# Fitting a helical minibinder to a SpoIIAA-like protein

This site on a SpoIIAA-like protein from Flavobacteriaceae poses a mixed chemical problem. A strand edge offers backbone hydrogen bonds, while the neighbouring helix sets greasy side chains among acidic ones, so a binder must cover hydrophobic surface without stranding polar groups. All structures and binding effects here were computed, not measured.

Target: MNIIDSPVNSKIIATYTISIGKIYIFDCYVVAEYNEGLHLSFDDYEDVINIIDMHFANRKFGYIANRVNSYSFLLTDAHKYHKALPNLHVYAVVYYSTLARQNVDLENRFFQFNRESFSELSSAIEWVKMAMSKIKETQC

Starting binder, 63 residues: QSTKRRIRLMKQVLENLEKNLKKFSDQSLKKLKSAFIKLYKDSGKSKEAKELLEMFLKIVKEK

The predicted pose of the binder on its target:
């Protein structure tokens, strides 16, 4: 399910259309829906990182990769994401196929984030909101 | 190229601010102001980047 078709559509604070897809800002988390068939490197995330910095600055935030489209990214870039996103508190991935789930399981070996995968967007949102609610000064 | 990309992004920031200003935190507004100022400086004080900064200040002032 795309985020705009979800029950939380009315809670979107900001929407950005960038070269690799769409970014949706919420009060304490971000939903990313990237385009079909991309093979992304860290340099492709420049706008995403800038958008996050502008909205959250030094605040902790949750990140949801809603993979309604199939794309890949260079897993050896993982250390670059950790350096660029020190305030990413929880990382949810929503998959929509068995193959996509297997790819997410492989990705988890490269990341040090608190990262979970989900078969439903609603489950990922609930997990992120719960994790964020445990942090002082959160707006969730 | 990079400047044109940043201008497109900052135009979207303004559109989102006009729609949902009340949903933006004070911290976000401070960071956004800095981003518009930085674009103005990095663009060589271009007229277009100045106009974007002025539009931002006008929108926020109305709150």
């Amino acid at each position: 399910m795309n985020i705009i078709d979800s029950p939380v559509n009315s809670k979107i604070i900001a929407t950005y259309t960038i070269s690799i897809g769409k970014i949706y800002i919420f009060d304490c988390y971000v939903v990313a829906e990237y385009n079909e068939g991309l093979h992304l490197s860290f340099d492709d995330y420049e706008d995403v990182i800038n958008i996050i910095d502008m909205h959250f600055a030094n605040r902790k935030f949750g990140y949801i990769a809603n993979r309604v489209n199939s794309y890949s990214f260079l897993l050896t870039d993982a250390h670059k994401y950790h350096k660029a996103l020190p305030n990413l508190h929880v990382y949810a991935v929503v998959y929509y196929s068995t193959l996509a789930r297997q790819n997410v399981d492989l990705e988890n070996r490269f990341f040090q984030f608190n990262r979970e995968s989900f078969s439903e967007l609603s489950s990922a949102i609930e997990w992120v909101k719960m994790a964020m609610s445990k942090i002082k000064e959160t707006q969730c | 190229q990079s400047t044109k990309r940043r201008i497109r992004l900052m135009k979207q920031v303004l559109e989102n601010l006009e729609k949902n200003l009340k949903k933006f935190s004070d911290q976000s507004l401070k960071k956004l102001k800095s981003a518009f100022i930085k674009l103005y400086k990095d663009s060589g004080k271009s007229k277009e980047a100045k106009e974007l900064l002025e539009m931002f200040l006008k929108i926020v002032k109305e709150k």

Changes always refer to the binder, whose first two helices and connecting loop formed the interface.

## Helix 1 and the surface around target Met54

The first candidate was Met10Tyr + Asn16Phe + Ser25Asp. Met10 had rested on target Met54, Asn16 had hydrogen-bonded to the target's Thr15 backbone, and Ser25 had been peripheral. It ranked far worse than the start. The binder shifted, with Phe16 against target Met54 and His55, and Tyr10 bonding to target Asp47 and Asn50. Phenylalanine cannot hydrogen-bond to the strand, which may have unseated the helix.

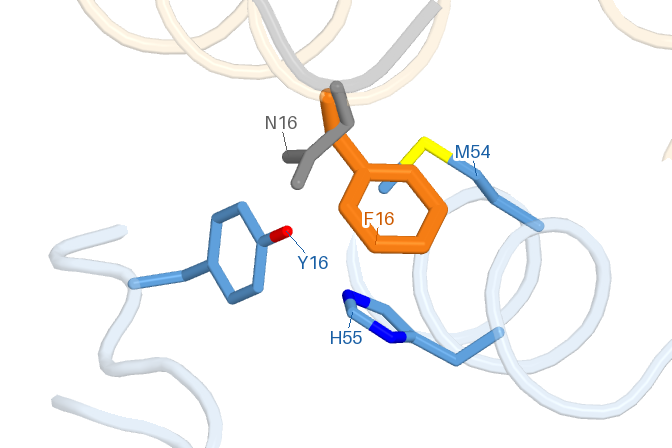
Asn16Phe near target Tyr16, Met54 and His55, with the old binder overlaid on the new pose (old side chain gray, new orange, target blue). Here and below, any dashes link polar atoms that lie close in one sampled model; a bond that most other predictions lack is treated as absent in the text.

Met10Tyr + Leu32Ile changed two residues that both lay against target Met54. This scored above the start and became the working design. Both replacements kept that contact, and binder Ser28 moved its hydrogen bond from the target's His55 backbone to that of Met54. The ring and the branched chain may fit the methionine better, though neither was tested alone.

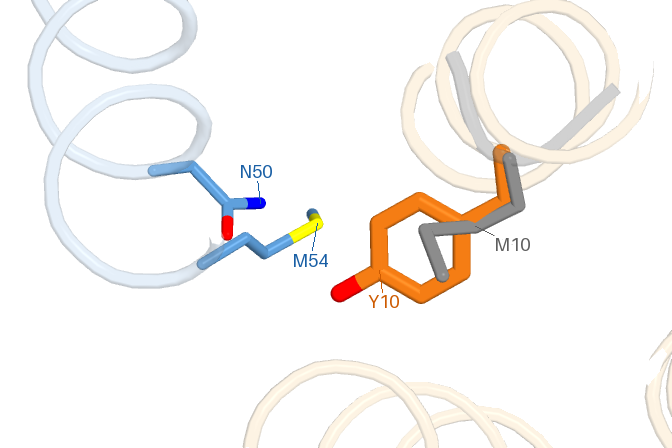
Met10Tyr beside target Asn50 and Met54.

## The strand edge and the binder's loop

Gln12Asn + Phe24Asp + Gln27Ser altered a hydrogen bond to the target's Thr17 backbone, a ring covering target Ile13 and His55, and a bond to target Arg59, respectively. The predicted loss was large, and no reliable pose emerged. Shortening both glutamines while putting a charge against isoleucine plausibly removed too much support.

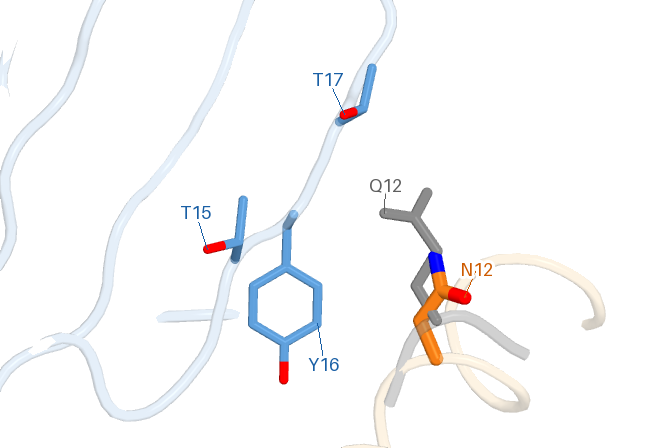
Gln12Asn with target Thr15, Tyr16 and Thr17.

Next came Arg5Val + Asn16Gln + Lys23Gln. Arg5 had formed salt bridges with target Glu46 and Asp47, Asn16 had bonded to the strand, and Lys23 had reached the target's Ile13 and Ser10 backbone. The candidate scored far below the working design. Gln16 preserved its backbone bond, but Gln23 did not, and Val5 only grazed target Asp47. Losing the charge pairing seems the likeliest cost.

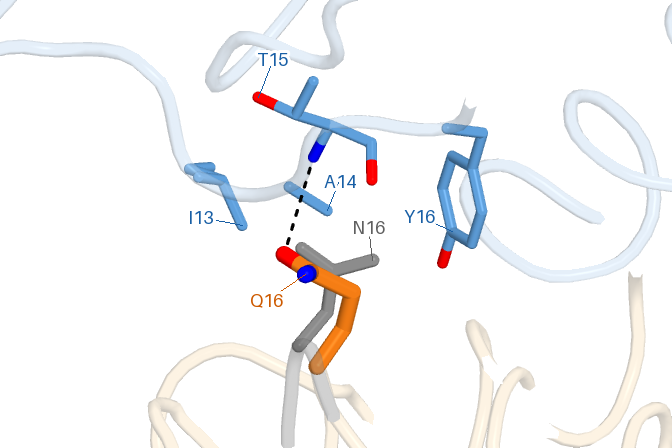
Asn16Gln along target Ile13 to Tyr16.

In Val13His + Asn16Gln + Lys23Val, the same two strand-side positions changed along with a valine that sat on target Tyr16. The combination was expected to reduce affinity. His13 bonded to target Tyr16 and Asn50, and Val23 still touched target Ile13, but binder Tyr10 left target Met54 and binder Asn20 lost its bond to the strand. The bulkier histidine may have disturbed its neighbours.

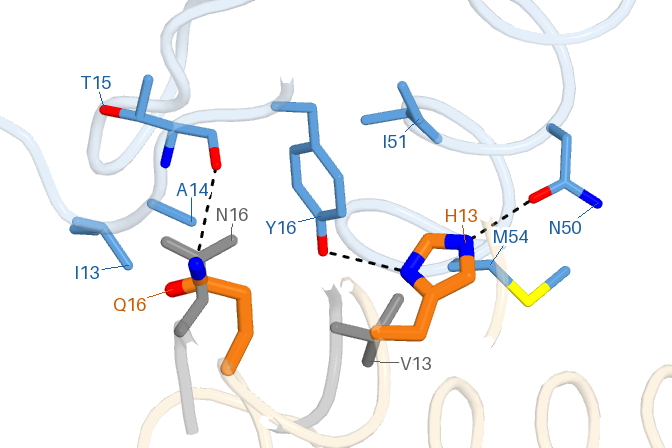
Asn16Gln and Val13His between the target's Ile13 to Tyr16 strand and its Asn50, Ile51 and Met54.

## Both binder helices against the target helix

Gln1Ser + Ser25Pro + Ala35His replaced a terminal residue touching target Glu46 and two residues that merely brushed target Arg59 and Met54, respectively. It ranked better and was carried forward as the working design. His35 lay against target Asn50 and Met54 and hydrogen-bonded to Asp53, while Ser1 and Pro25 made little contact. A ring offering both coverage and a polar partner probably helped, although proline may also have stiffened the loop.

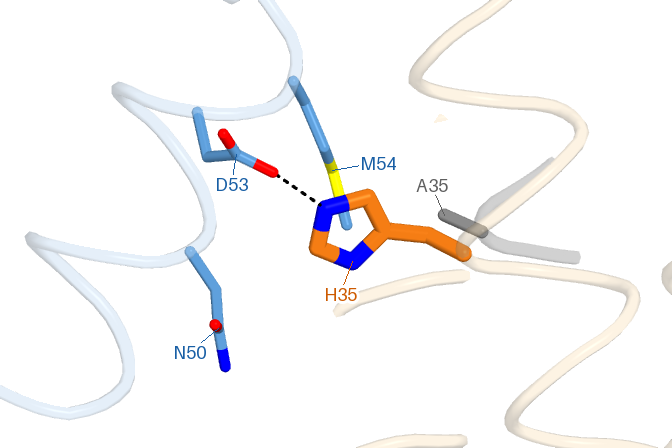
Ala35His facing target Asn50, Asp53 and Met54.

Tyr10Lys + Val13Ser changed residues that both contacted target Met54, with Val13 also on target Tyr16. Here the candidate ranked far worse, and the model could not place it confidently. A charge and a small hydroxyl would presumably cover this hydrophobic patch poorly.

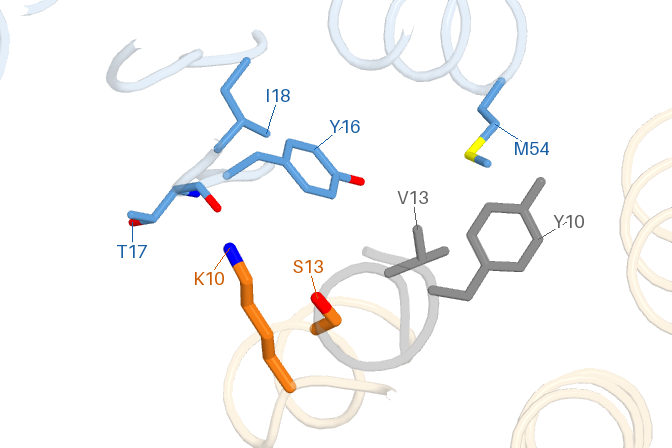
Val13Ser and Tyr10Lys laid onto the earlier pose, near target Tyr16, Thr17, Ile18 and Met54.

Phe36Met + Met55Pro involved positions in helices 2 and 3 with no lasting target contact. It scored about level with the working design and was not kept. Neither replacement reached the target, which may explain the indifference, although proline generally strains a helix.

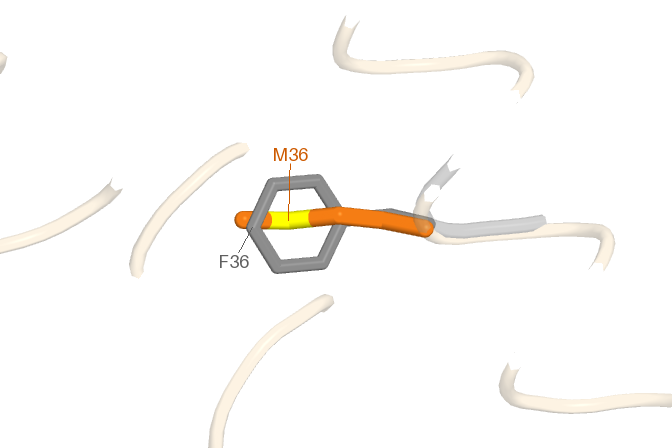
Phe36Met, with no target residue close enough to draw.

Val13Ile + Gln27Lys + His35Ile altered contacts with target Tyr16 and Met54, with Arg59, and with Asn50, Asp53 and Met54, respectively. A large predicted loss followed. Ile13 kept the valine's partners, Lys27 scarcely met the arginine, and Ile35 retained only Met54. Giving up histidine's bond to the aspartate was a plausible contributor.

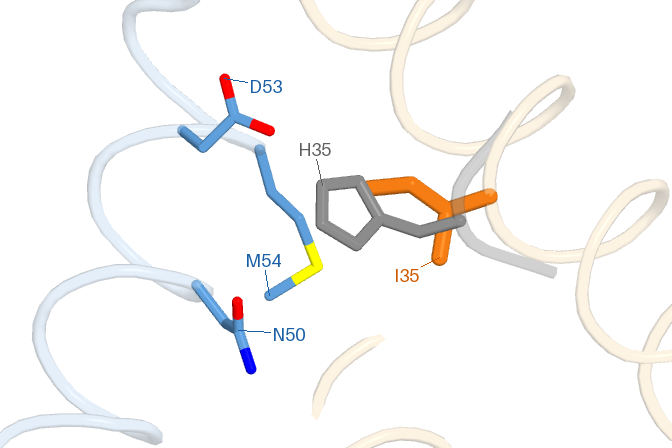
His35Ile beside target Asn50, Asp53 and Met54.

## Along the target strand and behind the interface

Gln12His + Val13Ile paired the residue bonded to the target's Thr17 backbone with its neighbour on target Tyr16 and Met54. It ranked worse than the working design. Both side chains stayed against their partners, but His12 made no backbone bond. That missing bond, or crowding by isoleucine's extra carbon, could account for the result.

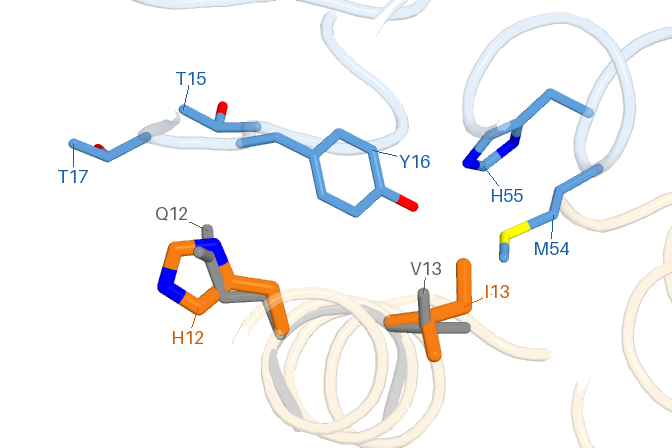
Gln12His and Val13Ile with target Thr15 to Thr17, Met54 and His55.

With Asn16Gln + Gln27Lys + Glu62Lys, the old residues had bonded to the target's Thr15 backbone, leaned on target Arg59, and made no steady contact, respectively. The ranking hardly moved, so the working design stayed. Gln16 maintained the bond, and Lys27 lost most of its contact. Both seemed tolerable, pointing suspicion at their companions in the earlier losses.

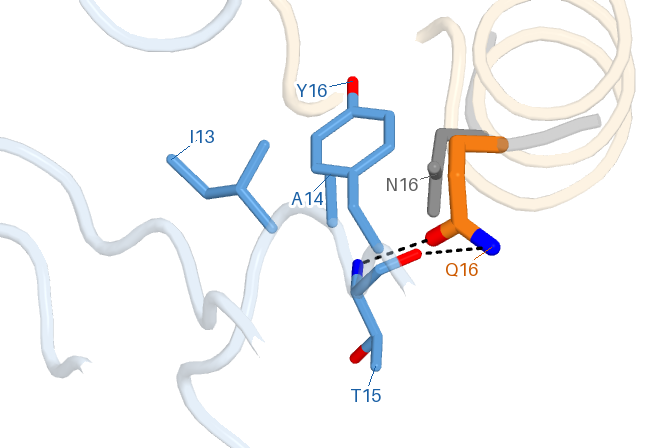
Asn16Gln next to target Ile13, Ala14, Thr15 and Tyr16.

Leu17Ala + Ser34Lys changed two helical positions without persistent target partners. Predicted affinity was essentially unchanged, and neither was adopted. The new residues also stayed clear of the target, consistent with a minor role at the interface.

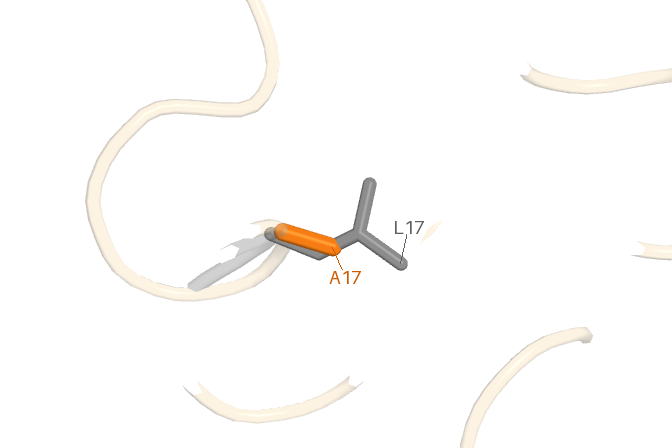
Leu17Ala, with no target residue within drawing range.

## The target helix and the rim of the site

In Leu9Thr + Pro25Gln, the leucine had nestled against target Tyr16, Asp47 and Ile51, while the proline had skimmed target Arg59. This ranked about the same, leaving the working design in place. Thr9 gave up Tyr16 but hydrogen-bonded to Asp47, and Gln25 bonded to Arg59. The new polar contacts may have offset the lost hydrophobic one.

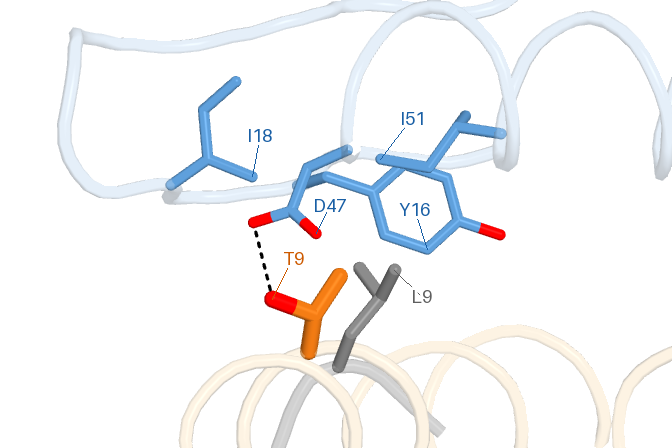
Leu9Thr among target Tyr16, Ile18, Asp47 and Ile51.

Leu9Phe + Val13Ile + Lys31Ser changed both aliphatic residues on target Tyr16 and a lysine salt-bridged to target Asp53. It scored below the working design. Phe9 spread onto target Asn50 and Met54, Ile13 held its contacts, and Ser31 bonded to the target's Asp53 and Met54 backbone. Binder His35 also left target Asn50. The broken salt bridge or crowding in helix 1 may have outweighed the additions.

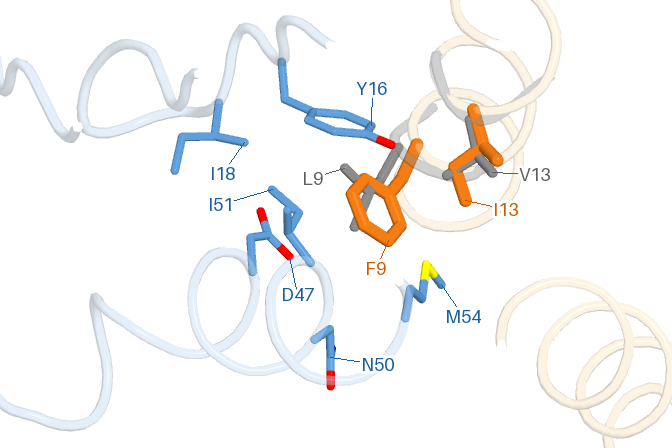
Leu9Phe and Val13Ile amid target Tyr16, Ile18, Asp47, Asn50, Ile51 and Met54.

Lys23Met + Phe24Tyr concerned neighbours resting on target Ile13, with Phe24 also on target His55. Neither a gain nor a loss was predicted, and the changes were dropped. The contacts persisted, suggesting that nonpolar surface mattered more here than the lysine's charge.

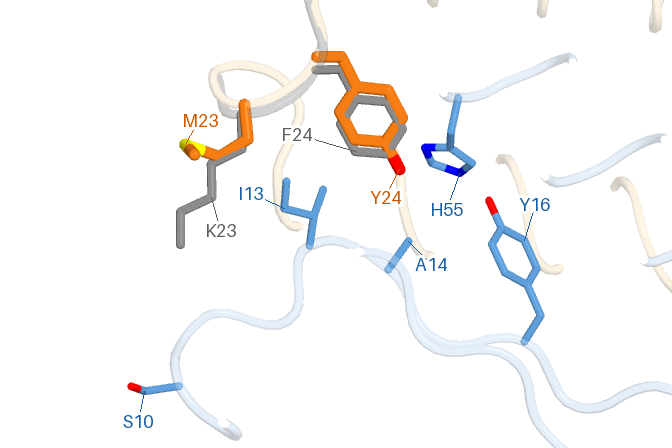
Phe24Tyr and Lys23Met near target Ser10, Ile13, Ala14, Tyr16 and His55.

Asn16Ile + Lys31Tyr replaced the amide bonded to the target's Thr15 backbone and the lysine paired with target Asp53. This was expected to reduce affinity sharply. Ile16 lay on target Ala14 and Tyr16, and Tyr31 on target Met54 and Ala57, but both polar links vanished, as did binder Asn20's bond to the strand. Hydrophobic contact apparently could not replace them.

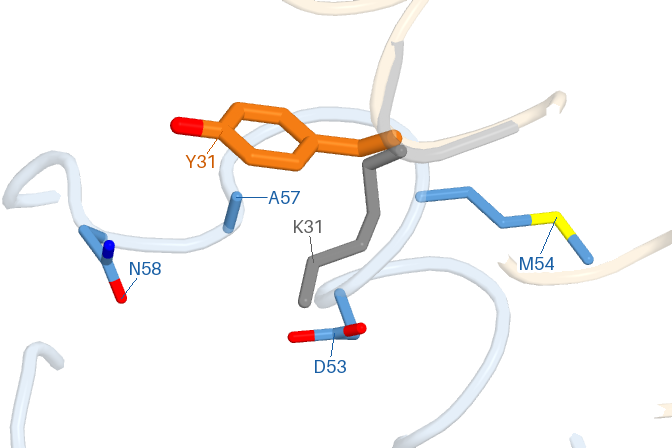
Lys31Tyr with target Asp53, Met54, Ala57 and Asn58.

## The interface as a whole

The best design carried Gln1Ser + Met10Tyr + Ser25Pro + Leu32Ile + Ala35His. It ranked far better than the start, with a confidently predicted interface.

Final binder: SSTKRRIRLYKQVLENLEKNLKKFPDQSLKKIKSHFIKLYKDSGKSKEAKELLEMFLKIVKEK

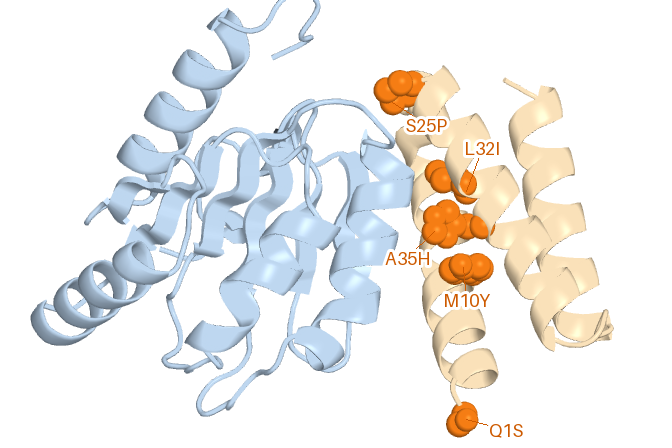
The final complex, with the target pale blue, the binder pale orange and side chains differing from the start as orange spheres.

The predictions favored a hydrophobic centre over target Tyr16 and Met54, built from binder Leu9, Tyr10, Val13 and Ile32, with an aromatic ring at binder position 24 covering target Ile13 and His55. Around it, they favored specific polar partners: amides at binder positions 12, 16 and 20 for the strand backbone, Arg5 for target Glu46 and Asp47, and Lys31 and His35 for target Asp53. Binder positions 9, 23, 25 and 27 allowed some variety.

Candidates fared worse when they replaced Val13, even with isoleucine, put a hydrophobic residue at position 16, or removed the partners of the target's acids. Those are the moves the predictions suggest avoiding, bearing in mind that each came bundled with other changes.